The surface to be covered here is mostly grease with charge around its edges. Leucines, isoleucines and valines from several target helices (L7, L10, L11, I14, V17, L18, L39, L50) lie alongside F24 and F42, while E4, R15, K43 and D47 offer charge and the 100–104 stretch offers exposed backbone. A binder has to bury the first group without leaving the second unsatisfied. The target is a putative BvgA-type transcription regulator from an unclassified Pseudomonas, a family of DNA-binding response regulators; the sequence used may be a single domain of it.

Target sequence: MCKEGDLSELLSAIRAVLSGYNYFPSQALNAAGIDSKELELFKAVNDRELMVLQLFAQGRTNKEIAKGMFLSNKTVSTYKKRLMQKLQAKSLVELIEMAKRNALV

The binder is a 77-residue helical miniprotein. Its helix 1 lies along L7 to L18, and its helix 2 runs past F42, L39 and N102. Both the complexes and the effects on binding are computed, by scoring modelled interfaces; none is measured.

Starting binder: SLSKSERKKAREIIDISLELIKKNKNDGGVQVAAYKAIRILLEIGGKRILRFLKRRVKEEGIDDFVLHSIIEAFANQ

A model of the two together, with the target as the first chain:
């Protein structure tokens, strides 16, 4: 439980993440007010995929993302399919909700 | 507002979070944990923390798109 103005739990949690290998310190994260429930799903996601997910969550269309990243519409669709598989989401709406729950927007 | 001791902790949390983002490009769980920690700090420390974060991002040459977007969104509040 992380109280406003008390950063000891947050510091302990982020230090635990830094020292971890293949598991998340879910207990320490939750104590710091960081919902850790979905973070394991994100372990297979890379930084380019997170960028695409954030852009969808900001309301960008496939075409706008493709233009902004200098990618084809087909390549952006491939990113979307991979994100859905990795995050176990059945639709773009679910992806966007996951992004919002996980502080990407 | 944050005390001097808490500002020191906030700076350490930011530095660790930036290291996590920079060095774990293939682990989205670590990256998202770092983004969540940064958002908590911004909500607690407001513009003082935002100013420090922006300075450290520039000094470290952090080009992470997701982080820059978070910073921009908070700055426009």
């Amino acid at each position: 439980m992380c109280k406003e103005g008390d950063l000891s739990e947050l510091l302990s949690a982020i230090r635990a993440v830094l020292s971890g290998y293949n598991y998340f310190p879910s207990q320490a994260l939750n104590a710091a007010g960081i919902d850790s429930k979905e973070l394991e799903l994100f372990k297979a996601v890379n930084d380019r995929e997170l960028m695409v997910l954030q852009l969808f969550a900001q309301g960008r269309t496939n075409k706008e993302i493709a233009k902004g990243m200098f990618l084809s519409n087909k390549t952006v669709s491939t990113y979307k399919k991979r994100l859905m598989q990795k995050l176990q989401a059945k639709s773009l709406v679910e992806l966007i909700e996951m992004a919002k729950r996980n502080a990407l927007v | 507002s944050l005390s001097k001791s808490e500002r020191k902790k906030a700076r350490e949390i930011i530095d660790i979070s930036l290291e996590l983002i920079k060095k774990n490009k293939n682990d989205g769980g670590v990256q998202v944990a770092a983004y969540k920690a940064i958002r908590i700090l911004l909500e607690i420390g407001g513009k003082r923390i935002l100013r420090f974060l922006k300075r450290r991002v520039k000094e470290e040459g952090i080009d992470d798109f997701v982080l820059h977007s978070i910073i921009e969104a908070f700055a426009n509040q």

The first design combines L to F at position 20, V to I at position 30 and I to V at position 70. In the starting binder, L20 packs against target I14, V17 and L18, V30 touches V17, and I70 makes only marginal contact. The triple variant is predicted to lose much of its affinity, and the start remains the running best. F20 now reaches only L18, and I30 leaves V17 for Y21. The larger ring probably fits less well among the aliphatic side chains that leucine covered.

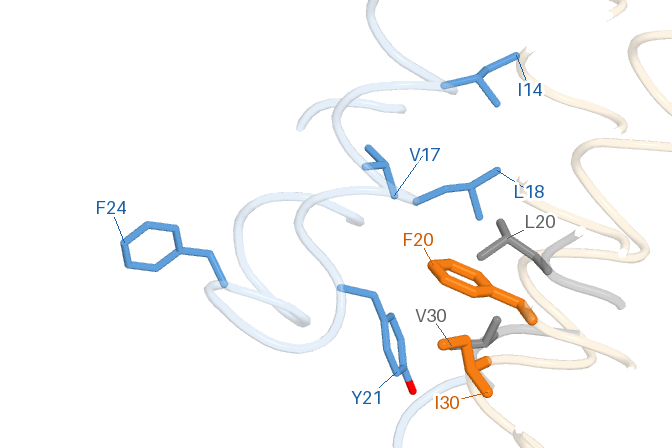
Close-up of L20F and V30I, with the old side chains in gray, the new ones in orange and target residues I14, V17, L18, Y21 and F24 in blue. The close-ups each come from a single predicted structure, whose polar contacts are dashed; the discussion ignores those that don't recur across predictions.

The next design carries E to M at position 6, K to L at position 9 and A to L at position 33. E6 rests on L7; K9 packs on L7 and L11 and hydrogen-bonds to S8; A33 lies near I14, I34 and L39 but hardly meets them. The predicted effect of the three mutations on binding is favorable, and they become the running best. M6 spans K3, E4 and L7, L9 keeps L7 alone, and L33 packs against I14, V17, F24, L29, I34 and L39. Filling that hydrophobic pocket is a likely contributor, though the mutations are not separated.

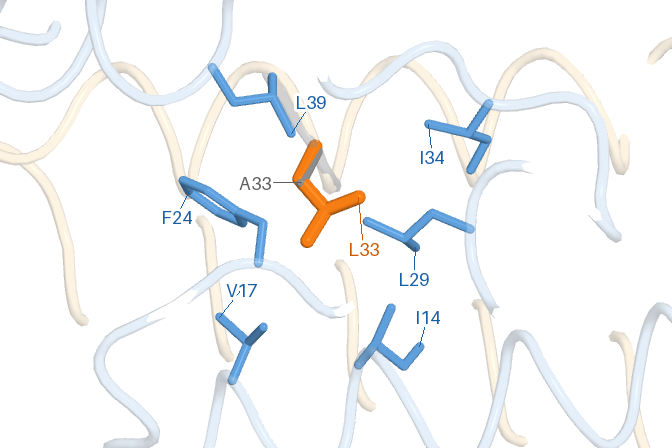
Close-up of A33L with target residues I14, V17, F24, L29, I34 and L39.

On this background, I to V at position 13, E to F at position 19 and L to K at position 33 are combined. I13 covers L7, L10, L11 and I14, E19 lies against L18, and L33 fills the pocket just described. Note: the combination is expected to weaken the complex greatly, so the running best stands. The pose shifts; V13 touches only R15, F19 has no lasting partner, and K33 packs on L39 and forms a salt bridge with D35. That bridge probably does not repay placing a charge where leucine was buried.

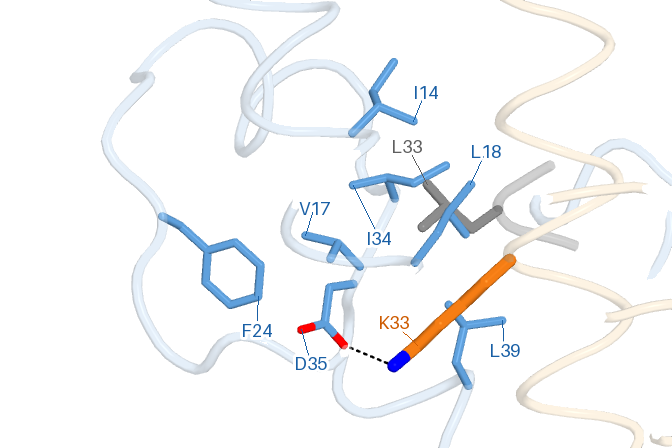
Close-up of L33K with target residues I14, V17, L18, F24, I34, D35 and L39.

Another design pairs E to A at position 12 and K to R at position 25 with V to S at position 32. E12 packs on L11, K25 holds D47 through a salt bridge and a backbone hydrogen bond, and V32 sits among L39, F42, L50 and N102. Swapped into the running best, these mutations are predicted to impair binding severely, and they are dropped. The model finds no trustworthy arrangement, so new contacts cannot be read. Serine's small polar side chain may suit V32's greasy surroundings poorly.

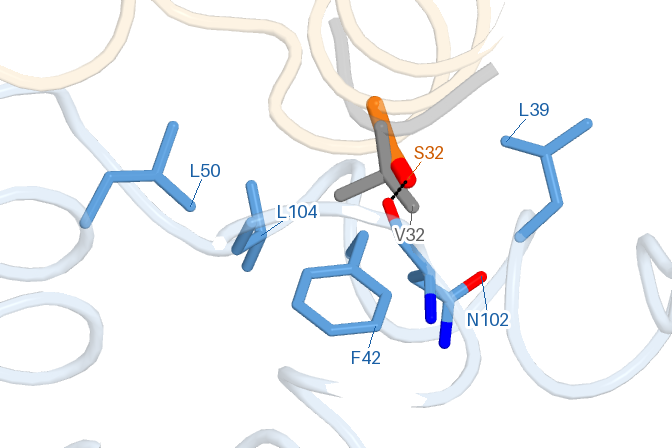
Close-up of V32S with target residues L39, F42, L50, N102 and L104.

The mutations I to V at position 16, K to P at position 25 and G to L at position 28 come next. I16 packs on I14, R15 and L18; K25 still holds D47; G28 offers only backbone hydrogen bonds to F42 and V45. Applied to this binder, the set is predicted to be beneficial, and it is carried forward as the running best. V16 covers L11, I14 and L18, P25 gives up D47 entirely, and L28 packs on F42, V45 and L50. The added hydrophobic cover from L28 plausibly outweighs the lost polar contacts.

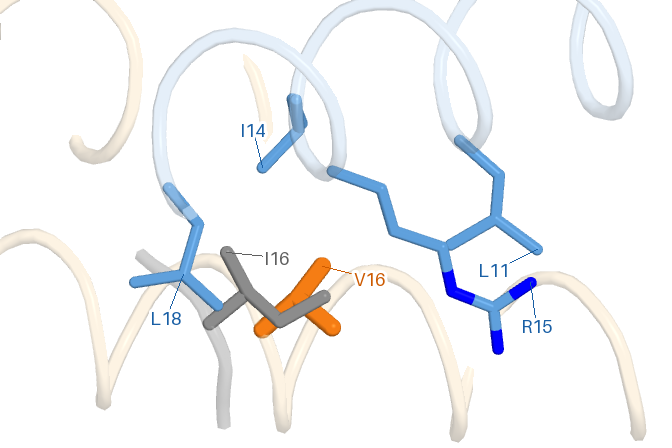
Close-up of I16V with target residues L11, I14, R15 and L18.

The following design tests E to D at position 19, L to F at position 20 and L to F at position 28. E19 packs on L18, L20 on I14, V17 and L18, and L28 on F42, V45 and L50. When the three are modelled together, the complex is strongly destabilized by prediction, and the running best is kept. No reliable pose emerges, so the contacts do not explain the loss.

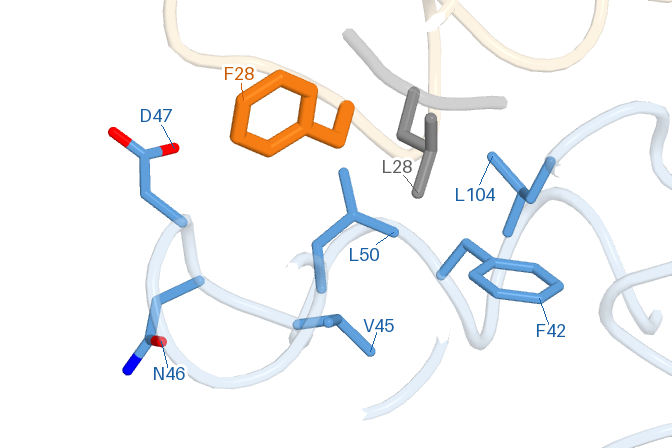
Close-up of L28F with target residues F42, V45, N46, D47, L50 and L104.

Next come E to W at position 12, E to D at position 19 and L to Y at position 33. E12 packs on L11 and bridges to R15, E19 lies on L18, and L33 occupies its six-residue pocket. This variant is predicted to lose a great deal of affinity and is set aside. Its binding pose is unresolved. One certain change is that tryptophan has no charge with which to pair R15.

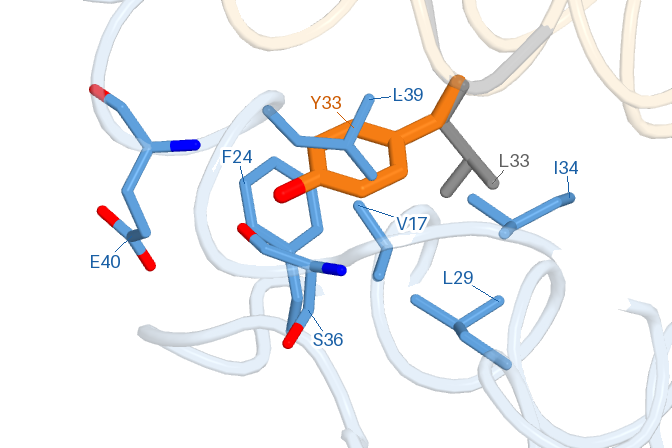
Close-up of L33Y, laid onto the earlier design's pose, with target residues V17, F24, L29, I34, S36, L39 and E40.

A gentler set replaces three aliphatic residues with isoleucine: V to I at positions 30 and 32, and L to I at position 33. V30 packs on V17 and F24, V32 on L39, F42, N102 and L104, and L33 on its full pocket. The predicted effect on binding is detrimental, though less so than in the other losing designs so far, and the running best is unchanged. I32 keeps every contact, but I30 loses F24 and I33 loses I14 and I34. Hydrophobicity is retained, so side-chain shape probably matters here.

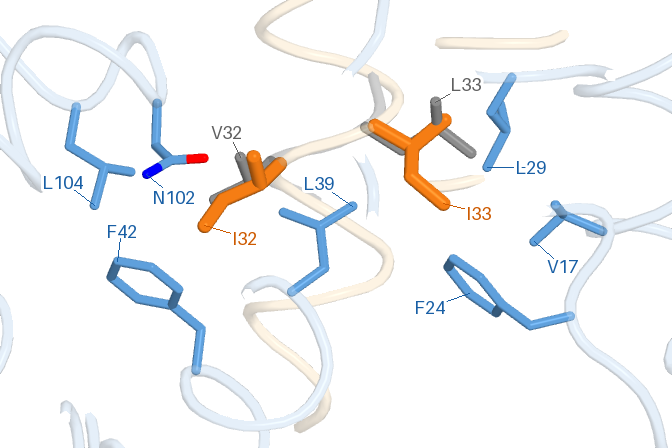
Close-up of V32I and L33I with target residues V17, F24, L29, L39, F42, N102 and L104.

The design after it has L to N at position 33, K to Q at position 36 and I to L at position 70. L33 is buried as before; K36 packs on I34 and N102 and hydrogen-bonds to N102 and to the backbone of R101; I70 only grazes A103. Note: this set is expected to weaken the complex considerably, and it is not adopted. The modelled pose is unreliable. Asparagine's polar amide is a probable liability in a pocket lined by hydrophobic side chains.

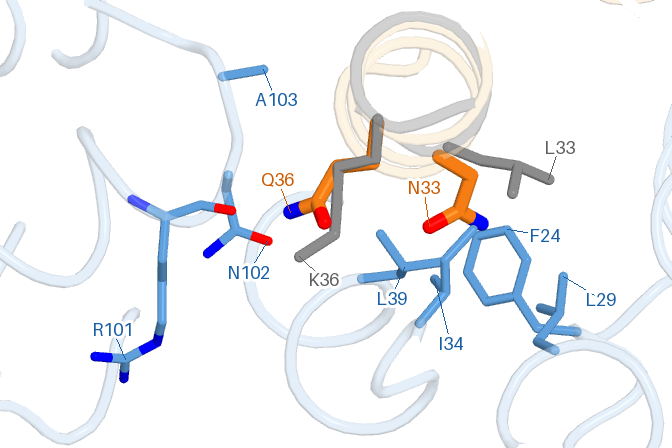
Close-up of L33N and K36Q, laid onto the earlier design's pose, with target residues F24, L29, I34, L39, R101, N102 and A103.

M to F at position 6, V to D at position 30 and K to H at position 36 are then tried together. M6 packs on E4 and L7, V30 on V17 and F24, and K36 makes the contacts listed above. Swapped into the running best, they are predicted to impair binding sharply, and the running best holds. F6 keeps both neighbors and adds a backbone hydrogen bond to E4; H36 keeps I34 and N102 but loses the R101 backbone; D30 has only marginal contacts. A carboxylate beside V17 and F24 is a likely cost.

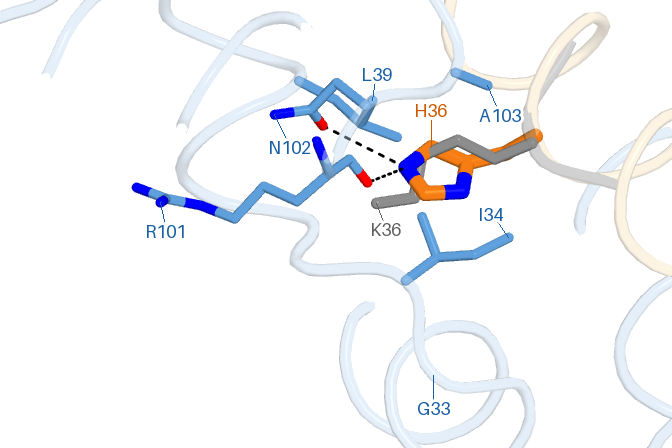
Close-up of K36H with target residues G33, I34, L39, R101, N102 and A103.

Another design brings M to E at position 6, L to E at position 9 and G to A at position 29. M6 and L9 both pack on E4 and L7, while G29 lies close to F24, L39, F42 and K43 without firm contact. Applied to this binder, the set is predicted to be strongly detrimental and is rejected. A29 gains packing on F24, F42 and K43, and E9 hydrogen-bonds to the backbone of S8, but E6 now faces E4. Repulsion between like charges probably contributes.

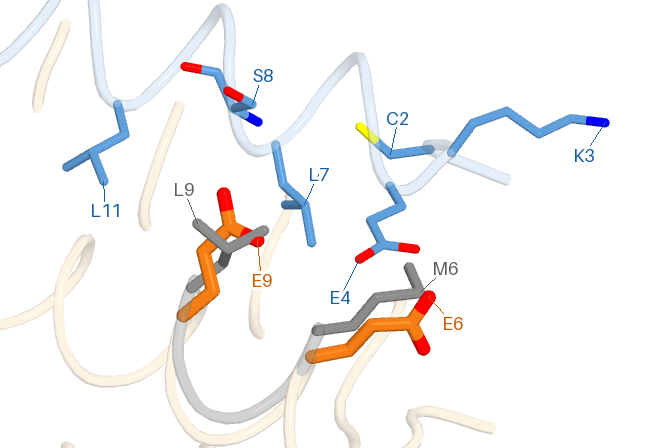
Close-up of M6E and L9E with target residues C2, K3, E4, L7, S8 and L11.

L to I at position 20, V to Q at position 32 and R to F at position 39 follow. L20 packs on I14, V17 and L18; V32 on L39, F42, N102 and L104; R39 packs on A103 and hydrogen-bonds to the backbones of K100 and R101. When these are modelled, the complex is predicted to be heavily destabilized, and the running best remains. There is no dependable pose to inspect. Phenylalanine cannot supply the side-chain hydrogen bonds that R39 makes, which may be part of the loss.

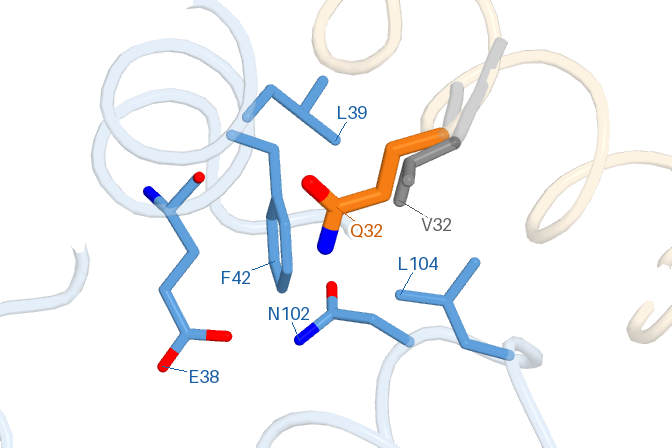
Close-up of V32Q, laid onto the earlier design's pose, with target residues E38, L39, F42, N102 and L104.

The next design joins Y to T at position 35, K to L at position 36 and I to V at position 70. Y35 packs on L104, K36 holds I34, N102 and the R101 backbone, and I70 is peripheral. The variant is predicted to lose much of its affinity and is discarded. T35 gives up L104, V70 stays peripheral, and L36 packs on I34, N102 and A103 without any hydrogen bond. Losing lysine's polar contacts is a plausible cause.

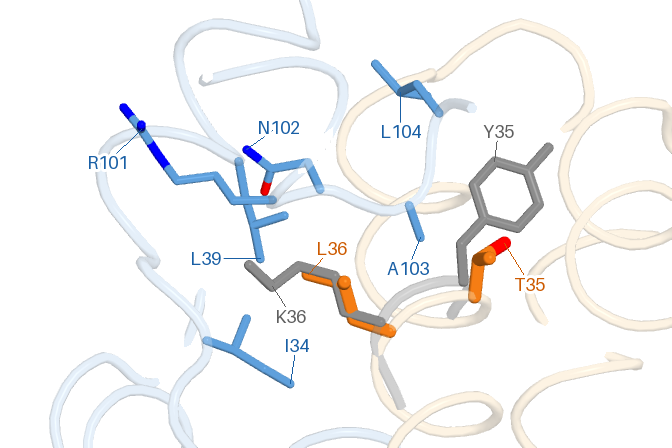
Close-up of Y35T and K36L with target residues I34, L39, R101, N102, A103 and L104.

E to R at position 19, L to Y at position 41 and F to M at position 65 make up another design. E19 packs on L18, L41 is only near L7, and F65 is only near Q54. The predicted effect on binding is markedly detrimental, leaving the running best in place. R19 still packs on L18, Y41 gains L7, and M65 changes little. Elsewhere, E12 loses its salt bridge with R15 and I13 loses L7. The contacts at the mutated positions do not explain the result.

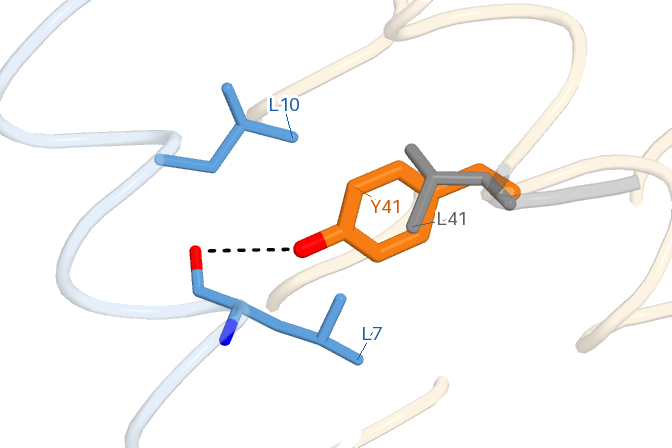
Close-up of L41Y with target residues L7 and L10.

L to V at position 9, D to E at position 27 and L to G at position 28 are combined next. L9 packs on E4 and L7, D27 forms a salt bridge with K43, and L28 covers F42, V45 and L50. Note: the combination is expected to weaken the complex substantially, and it is not kept. V9 packs on L7 and L11, E27 loses K43 despite its matching charge, and G28 returns to a backbone hydrogen bond with V45. Glycine has no side chain to cover F42 and L50, a probable part of the cost.

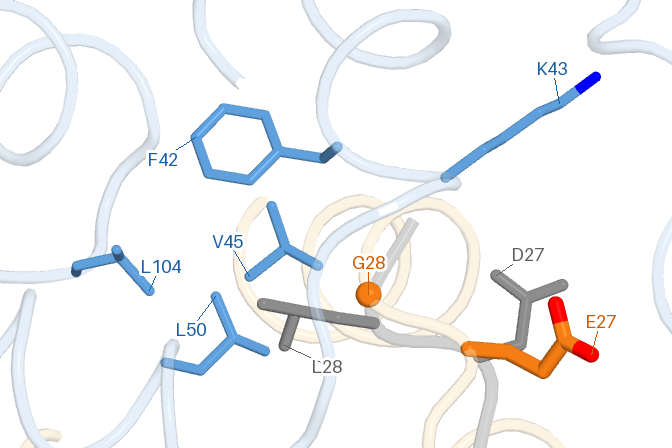
Close-up of D27E and L28G with target residues F42, K43, V45, L50 and L104.

A further design has L to S at position 9, G to W at position 29 and V to N at position 66. L9 packs on E4 and L7, G29 lies close to F24, L39, F42 and K43, and V66 packs on L104. Swapped into the running best, the three are predicted to impair binding badly, and none is retained. The model gives no credible pose. Tryptophan is far bulkier than glycine and may not fit at position 29.

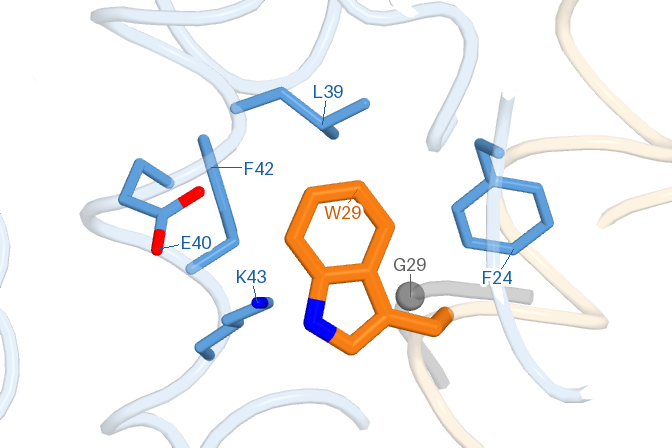
Close-up of G29W with target residues F24, L39, E40, F42 and K43.

V to F at position 16, S to L at position 17 and V to I at position 66 are also tested. V16 packs on L11, I14 and L18, S17 is merely close to I14, and V66 packs on L104. Applied to this binder, they are predicted to be highly detrimental, and the running best is unchanged. The pose shifts: F16 keeps only L18, L17 gains nothing firm, I66 moves to L50, and E12 loses both L11 and R15. The bulk of phenylalanine is a likely source of strain.

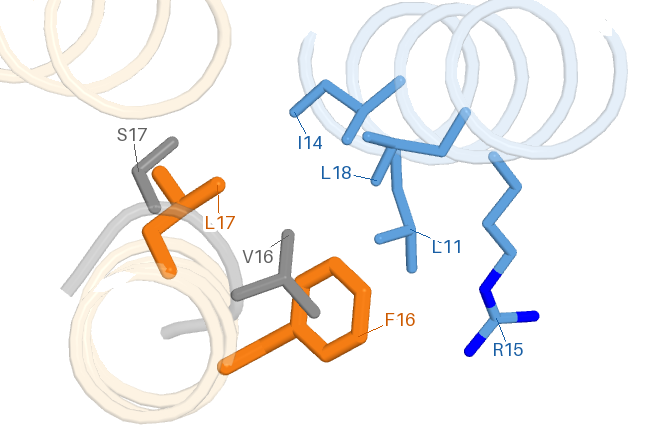
Close-up of V16F and S17L with target residues L11, I14, R15 and L18.

The best design overall is therefore the starting binder with E6M, K9L, I16V, K25P, G28L and A33L, and it is predicted to bind better than the start.

Final binder: SLSKSMRKLAREIIDVSLELIKKNPNDLGVQVLAYKAIRILLEIGGKRILRFLKRRVKEEGIDDFVLHSIIEAFANQ

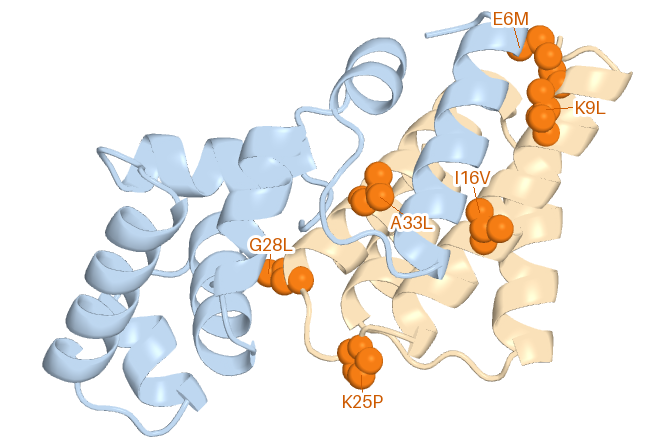
The whole final complex, with the target in pale blue, the binder in pale orange and the side chains that differ from the start as orange spheres.

The predictions favor a binder that buries this target's hydrophobic surface with closely fitted aliphatic side chains and keeps a few well-placed charges at the edges. Position 33 carries the broadest contact and favors leucine; lysine, tyrosine, isoleucine and asparagine there all appear in weaker designs. Leucine at 28 covers F42, V45 and L50, and both phenylalanine and glycine coincide with losses. Leucine at 20 and valines at 16, 30 and 32 complete the greasy face, while M6 and L9 suit the E4 and L7 end, where glutamates bring like charge close to E4.

Among polar residues, E12 pairs with R15, D27 with K43, and K36 and R39 reach the backbone around K100 and R101. No tested replacement at these four positions accompanies a gain. K25 is different: its salt bridge with D47 proves dispensable in a design that improves overall. What to avoid, on these predictions, is charge or amides in the pocket around position 33, and bulky aromatics in place of the fitted aliphatics. Because every design changes three positions at once, these remain preferences consistent with the predictions, not isolated effects.